# A nanobody against a helical face of a fungal cell wall protein

The surface this nanobody covers is built from helices of a cell wall protein from sordariomyceta. It combines aspartate, asparagine and glutamine side chains with a hydrophobic patch of leucine, methionine and valine.

Target sequence: MHYQLPTTLIILLSTTLTTSFPLLAPRQSIQDIADAQNAWRADTSMVSQFLSAAPSLTGTALTSAASTALDAENNELLHKMVLDATFLATDTSVQDANDILVMQHKFQDVVDGLTNLKENGEGMTPADVKGEVGEINTGRCGSVLPAIDAYFRAAAGVLNNGGTLFATRPSNC

Starting nanobody: DVQLVESGGGLVQPGGSLRLSCAASESISSFDKMAWYRQGPGEQRELVAVILFSGRTFYADSVKGRFTISRDNAKNMVYLLMSNLRPEDTAVYYCNRDYLGPWGQGTQVTVSS

Predicted complex (target, then binder):
């Protein structure tokens, strides 16, 4: 090393520290976040597709589709758990979203509405179905999906993937 | 389609232990996650434990400190070690990547005196 050992060493150390860029956060953890964002969006799309179509469904077509949507809705909690592990302690937007989803019971309201369609849909008139879908959409479009968007935005900040991924809305919000 | 076969269930007294196994028909090493679910009589399937691609694990509050999920990618196996079992742990246990299926037949765990 040159008498510039301090400078060249500092540059090498800085480059090493920069290139030793925090492998403290394993790539698997970043992949976990990306996987959760993508999977959560896929589940919201399944529920939204059901809610868009449900007013045109009756009988077992309705209850079977509601059962599939309910499964997707419950699966969203798995993805939320993954993102909570990264963001809930430190991200105020995620904390606010979690309050809406959990403490204000808005997520559970959607689960309950989908359960009602699954269990009771065969006995519902088309007007009953439209009414129930409207009640689900009021809470889901107004509160739940914007809260999920806040989670997606937090994930996008870590992934640097443009911040434009949103929870898919039904056509009948 | 990945086939998943659960085994290791049985009848056990309260406070006992069991180890459940989940054999996959193809490599699980690239899967984003593997999970254990359970379903009691007349109940919805509920999440019990998750292991992610990174090896990070999560547990339902009702089983934290008692259950341990692990996986062996070389053997295409996922495990659930259950200890200090309680009657409320009685259920059919299923492994899967997520809640959406398809589901195997599961393995029955019964905790009873």
């Amino acid at each position: 090393m040159h008498y510039q050992l301090p400078t060249t060493l500092i540059i090498l150390l800085s480059t090493t520290l920069t290139t030793s860029f925090p492998l403290l956060a394993p790539r698997q953890s970043i992949q976990d976040i990306a996987d959760a964002q993508n999977a959560w969006r896929a589940d919201t799309s399944m529920v939204s597709q059901f809610l868009s179509a449900a007013p045109s469904l009756t009988g077992t077509a309705l209850t079977s589709a509601a059962s599939t949507a309910l499964d997707a809705e419950n699966n969203e909690l798995l993805h939320k758990m993954v993102l909570d592990a990264t963001f809930l302690a430190t991200d105020t937007s995620v904390q606010d979203a979690n309050d809406i989803l959990v403490m204000q019971h808005k997520f559970q309201d959607v689960v309950d509405g989908l359960t009602n369609l699954k269990e009771n849909g065969e006995g519902m008139t088309p007007a009953d179905v439209k009414g129930e879908v409207g009640e689900i959409n009021t809470g889901r479009c107004g509160s739940v999906l914007p809260a999920i968007d806040a989670y997606f935005r937090a994930a996008a900040g870590v992934l640097n993937n443009g911040g434009t991924l949103f929870a898919t809305r039904p056509s009948n919000c | 389609d990945v086939q998943l076969v659960e085994s290791g269930g049985g009848l056990v007294q309260p406070g006992g232990s069991l180890r459940l196994s989940c054999a996959a028909s193809e490599s699980i090493s690239s899967f984003d996650k593997m999970a254990w679910y359970r379903q009691g009589p007349g109940e919805q399937r509920e999440l019990v434990a998750v292991i992610l691609f990174s090896g990070r694990t999560f547990y339902a509050d009702s089983v934290k400190g008692r259950f341990t999920i692990s996986r062996d990618n070389a053997k295409n196996m996922v495990y659930l070690l259950m200890s200090n079992l309680r009657p409320e742990d009685t259920a059919v246990y299923y492994c899967n990547r997520d809640y959406l299926g398809p589901w195997g037949q599961g393995t029955q765990v019964t905790v009873s005196s």

Every effect below is judged from a predicted interface, so structures and outcomes alike are computed rather than measured. Numbering is sequential along each chain and follows no antibody scheme. Each design is compared with the parent sequence, meaning the best one so far.

## Design 1: R56T, D98N, L100K

Predicted binding by the R56T/D98N/L100K variant trails far behind that of the parent sequence. Binder Leu100, in CDR3, originally rests against target Asp71, Ala72 and Asn75, while binder Arg56 and Asp98 only graze the surface. The variant cannot be placed reliably, so its contacts offer no explanation.

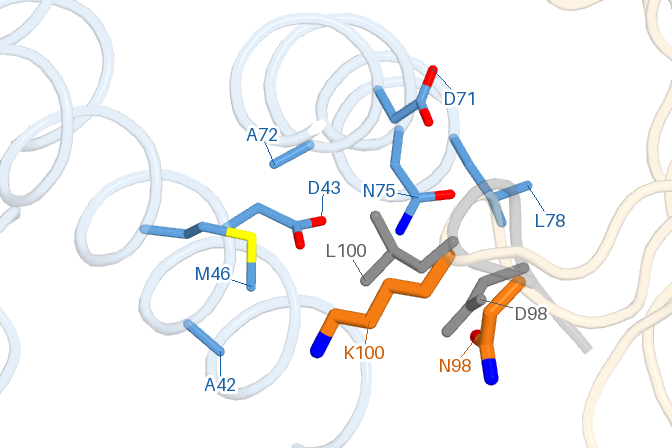
L100K and D98N near target Asp43, Asp71 and Asn75, with old side chains gray, new ones orange and target residues blue. The close-ups each come from a single predicted structure, whose polar contacts are dashed; the text goes by what most predictions agree on, which may be fewer bonds.

## Design 2: D32N, F53A, L100A

With D32N, F53A and L100A, computed affinity is far lower. Neutralizing binder Asp32 should ease repulsion from target Asp35, but the alanines remove a ring from target Gln31 and most of a leucine from around target Ala72. Lost packing may outweigh the relief, though the model settles on no binding mode.

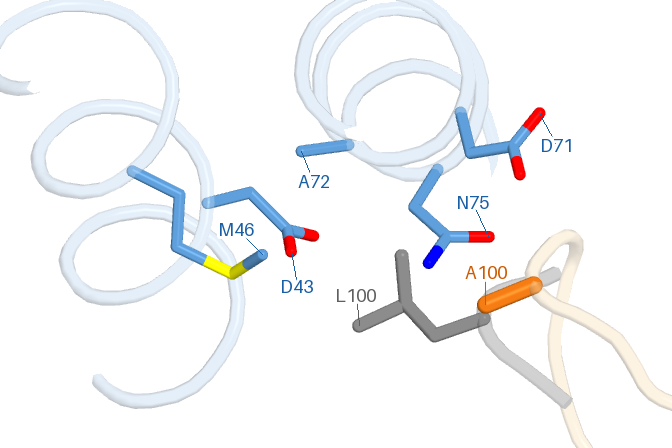
L100A beside target Asp71, Ala72 and Asn75.

## Design 3: F53I, Y99K, L100V

For F53I, Y99K and L100V, the model expects binding to fall sharply. In the parent sequence, Tyr99 lies against target Asp71 and Asn75, and its backbone hydrogen-bonds to the latter. Three packing side chains change together, and the new orientation is too uncertain to separate their effects.

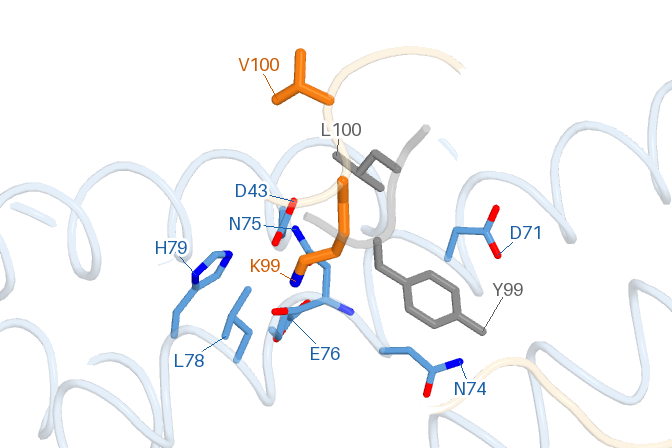
Y99K and L100V, overlaid on the parent pose, near target Asp71, Asn74 and Asn75.

## Design 4: D32V, S54R, F58V

The D32V/S54R/F58V variant is predicted to bind much more weakly than the parent sequence. In CDR2, binder Ser54 originally hydrogen-bonds to target Asp32, and binder Phe58 covers target Met81, Val82 and Ala85. Arginine could crowd the first site and valine underfill the second, but there is no dependable pose to check.

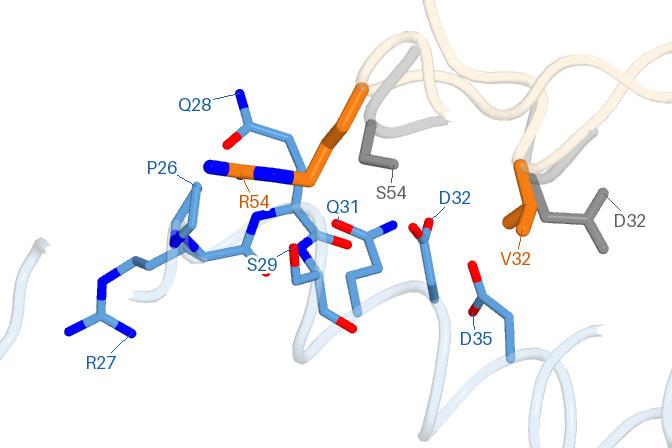
S54R and D32V, overlaid on the parent pose, near target Gln28, Asp32 and Asp35.

## Design 5: F53R, F58L, L100K

Modelled affinity with F53R, F58L and L100K is far higher. Binder position 53 trades packing against target Gln31 for a salt bridge to target Asp35. Binder Lys100 forms another with target Asp43 while still lying along Asp71 and Asn75, and binder Leu58 keeps the phenylalanine's hydrophobic partners.

Elsewhere, framework Gln44 gains a hydrogen bond to target Gln108, and framework Leu47 meets target Leu78 and Met81. Binder Asp32 loses its packing and Ser54 its backbone hydrogen bond. Charge complementarity plausibly drives the gain, although L100K also appears in design 1 and is no guarantee by itself. All three substitutions are carried forward.

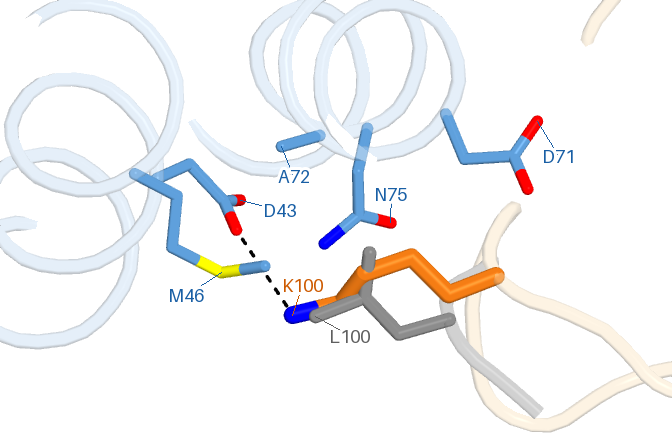
L100K among target Asp43, Asp71 and Asn75.

## Design 6: R53G, D98I, Y99L

Binding is expected to drop steeply with R53G, D98I and Y99L. Glycine cannot keep the salt bridge to target Asp35, and the other substitutions replace side chains that touch target Asn75. Either change could matter, as the model finds no convincing placement.

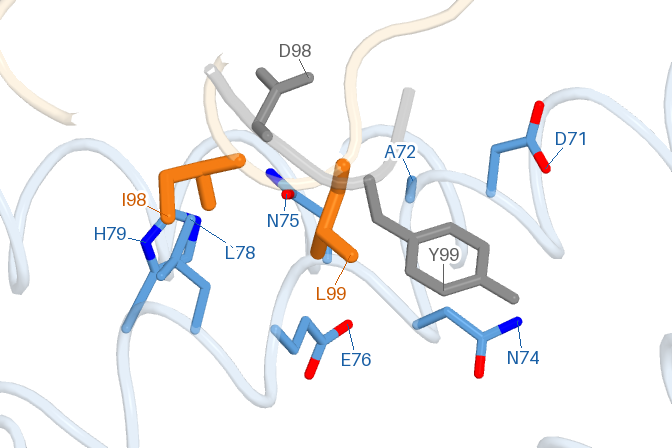
Y99L and D98I, overlaid on the parent pose, near target Asn74, Asn75 and Leu78.

## Design 7: D32K, K33H, Y99A

Predicted binding by the D32K/K33H/Y99A variant surpasses that of the parent sequence. Binder Lys32 now sits against target Asp35, replacing a like charge, and binder His33 keeps the contact with target Leu78. Binder Ala99 still touches target Asn74 and Asn75 and retains the backbone hydrogen bond, so the tyrosine ring looks dispensable here. Binder Leu58 loses contact with target Ala85.

Relief of repulsion is a reasonable explanation, though no variant isolates it. This design becomes the parent sequence.

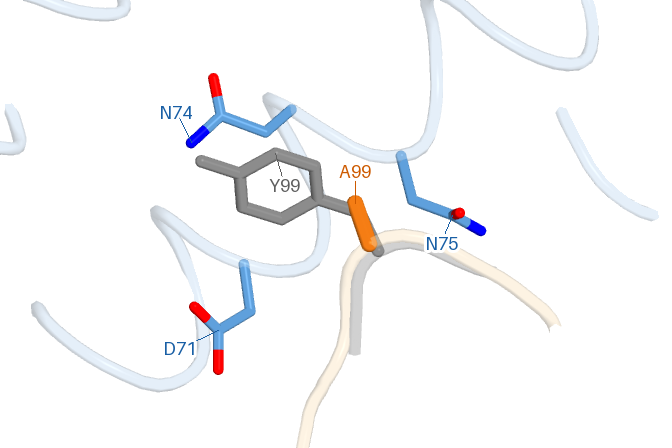
Y99A beside target Asp71, Asn74 and Asn75.

## Design 8: V50M, A99L, K100H

The V50M/A99L/K100H variant has far lower computed affinity. Binder Met50 and Leu99 keep their predecessors' contacts, but His100 offers target Asp43 a hydrogen bond in place of a salt bridge, as befits a mostly neutral side chain. Binder His33 also leaves target Leu78, and binder Gln44 loses its hydrogen bond. These losses may outweigh gains that include a salt bridge from binder Arg53 to target Asp35, which the parent sequence no longer shows.

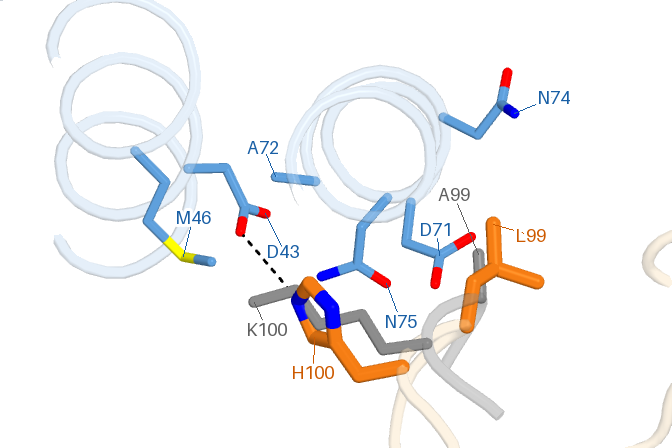
K100H and A99L near target Asp43, Met46 and Asn75.

## Design 9: K32Q, S54W, L58F

For K32Q, S54W and L58F, the model expects a large fall in binding. Binder Gln32 stays against target Asp35, without a charge, and binder Phe58 reaches target Ala85. Binder Trp54 gives up the serine's hydrogen bond to target Asp32 for one to Gln31. Binder Gln44 and Asp98 lose their contacts too, suggesting that added bulk in CDR2 shifts how the nanobody sits.

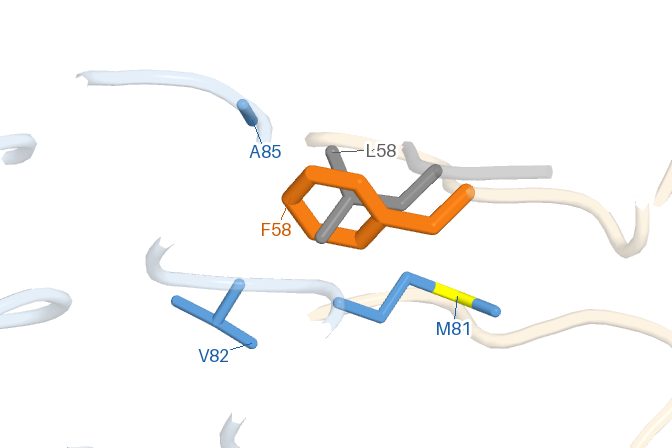
L58F against target Met81, Val82 and Ala85.

## Design 10: A35N, S54M, L58M

In the prediction, binding by the A35N/S54M/L58M variant trails that of the parent sequence. Binder position 35 remains marginal, while Met54 touches target Gln28 and forfeits the hydrogen bond to target Asp32. That loss is a plausible cause, since other contacts grow: binder Met58 reaches target Ala85, and binder Lys32 forms a salt bridge with target Asp35.

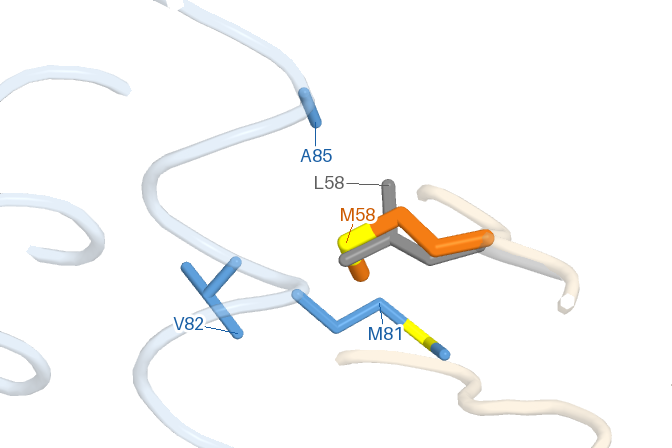
L58M against target Met81, Val82 and Ala85.

## Design 11: L52Y, Y59L, K100T

Predicted affinity is much lower with L52Y, Y59L and K100T. Binder Leu52 originally contacts target Asp32 and Val82, whereas binder Tyr59 is peripheral. Tyrosine may be too large at 52, and threonine at 100 cannot form a salt bridge with target Asp43. Both ideas rest on the parent structure, because the variant's placement is unreliable.

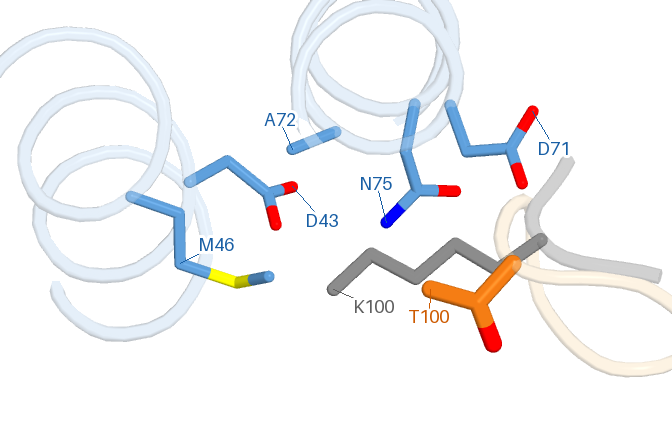
K100T, overlaid on the parent pose, near target Asp43, Asp71 and Asn75.

## Design 12: Y59T, R97S, D98T

With Y59T, R97S and D98T, binding is expected to fall a long way. Binder position 59 still skims target Met81, position 97 loses a glancing contact with target Leu78, and position 98 loosens against target Asn75. These small changes do not explain so large an effect; perhaps Arg97 and Asp98 help shape CDR3.

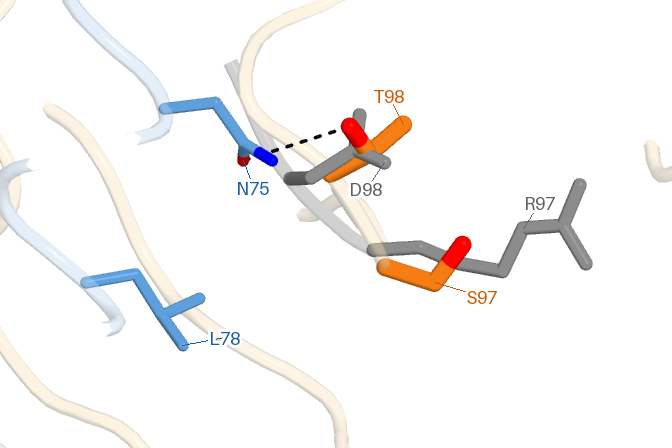
D98T and R97S near target Asn75 and Leu78.

## Design 13: V50W, R56S, K100L

Modelled binding by the V50W/R56S/K100L variant falls far short of that of the parent sequence. Leucine removes the charge paired with target Asp43, and tryptophan may not fit where binder Val50 meets target Leu78. No well-defined complex emerges to confirm either reason.

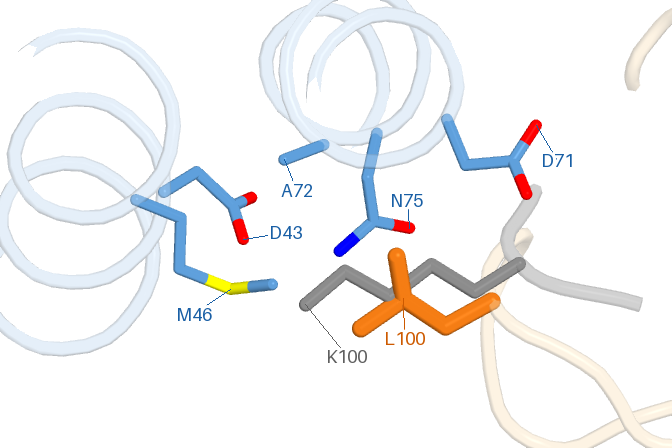
K100L near target Asp43, Ala72 and Asn75.

## Design 14: S54G, R56I, K100G

Computed affinity for S54G, R56I and K100G together is far lower. The glycines remove the side chains that bond to target Asp32 and Asp43 and may also loosen both loops. This remains an inference, since the nanobody's position is unresolved.

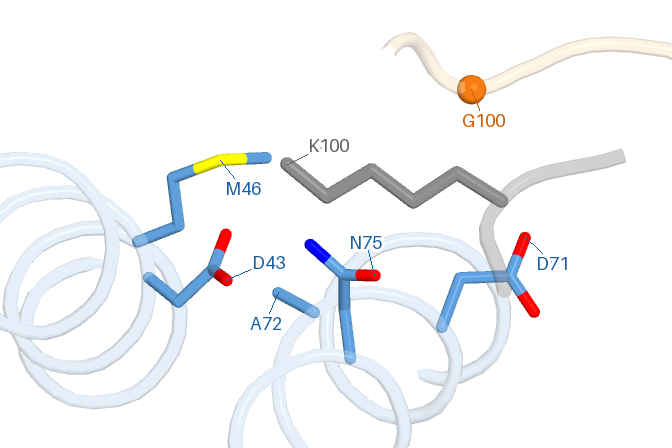
K100G, overlaid on the parent pose, near target Asp43, Asp71 and Asn75.

## Design 15: V50T, Y59D, A99F

For V50T, Y59D and A99F, the model expects binding to weaken greatly. Binder Phe99 has the same partners as alanine, Thr50 only brushes target Leu78, and binder Asp59 brings a negative charge to the edge of the hydrophobic patch. Binder Gln44 loses its hydrogen bond, although Arg53 regains its salt bridge. Poorer hydrophobic packing may contribute to the decline.

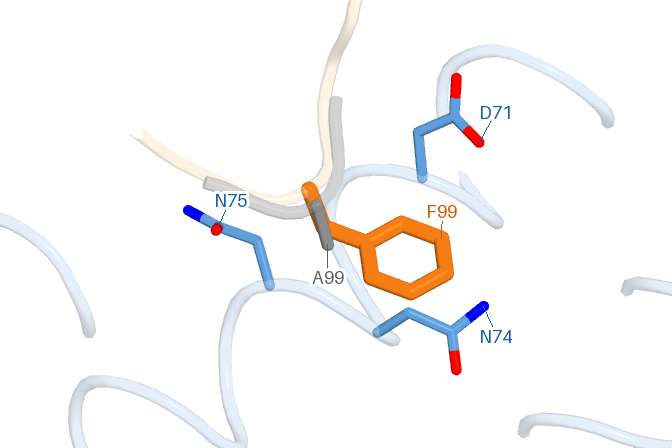
A99F beside target Asp71, Asn74 and Asn75.

## What this target wants from a binder

The best overall is design 7, with a confidently modelled interface and predicted binding far above that of the starting nanobody. It carries D32K, K33H, F53R, F58L, Y99A and L100K.

Final nanobody: DVQLVESGGGLVQPGGSLRLSCAASESISSFKHMAWYRQGPGEQRELVAVILRSGRTLYADSVKGRFTISRDNAKNMVYLLMSNLRPEDTAVYYCNRDAKGPWGQGTQVTVSS

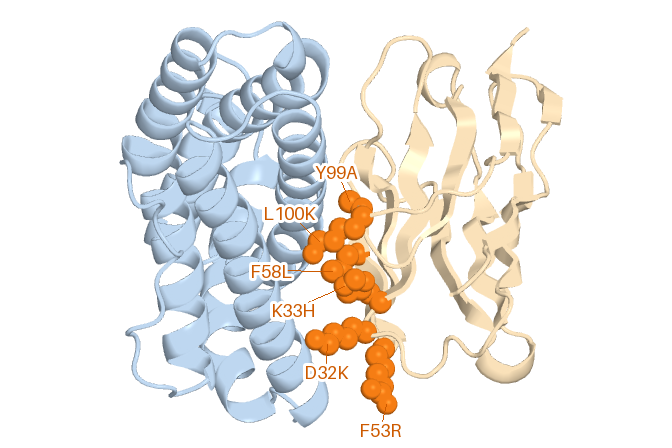
The whole final complex, with the target pale blue, the binder pale orange and side chains that differ from the start as orange spheres.

Because substitutions always come in groups, preferences at single positions are inferred. The predictions favor positive charge facing the target's aspartates: lysine at binder position 100 for Asp43, and at 32 for Asp35. Binder Arg53 fits this pattern, but its salt bridge is absent from the final model.

Over target Leu78, Met81 and Val82, they favor medium-sized aliphatic side chains, namely binder Leu47, Val50, Leu52 and Leu58, with His33 alongside. Hydrogen bonds join binder Ser54 to target Asp32, binder Gln44 to target Gln108, and the backbone of binder position 99, where alanine suffices, to target Asn75.

The predictions argue against replacing binder Lys100, enlarging Ser54, putting bulky or polar residues at 50, or changing Arg97 and Asp98 together. New contacts do not appear to compensate when these established interactions are lost.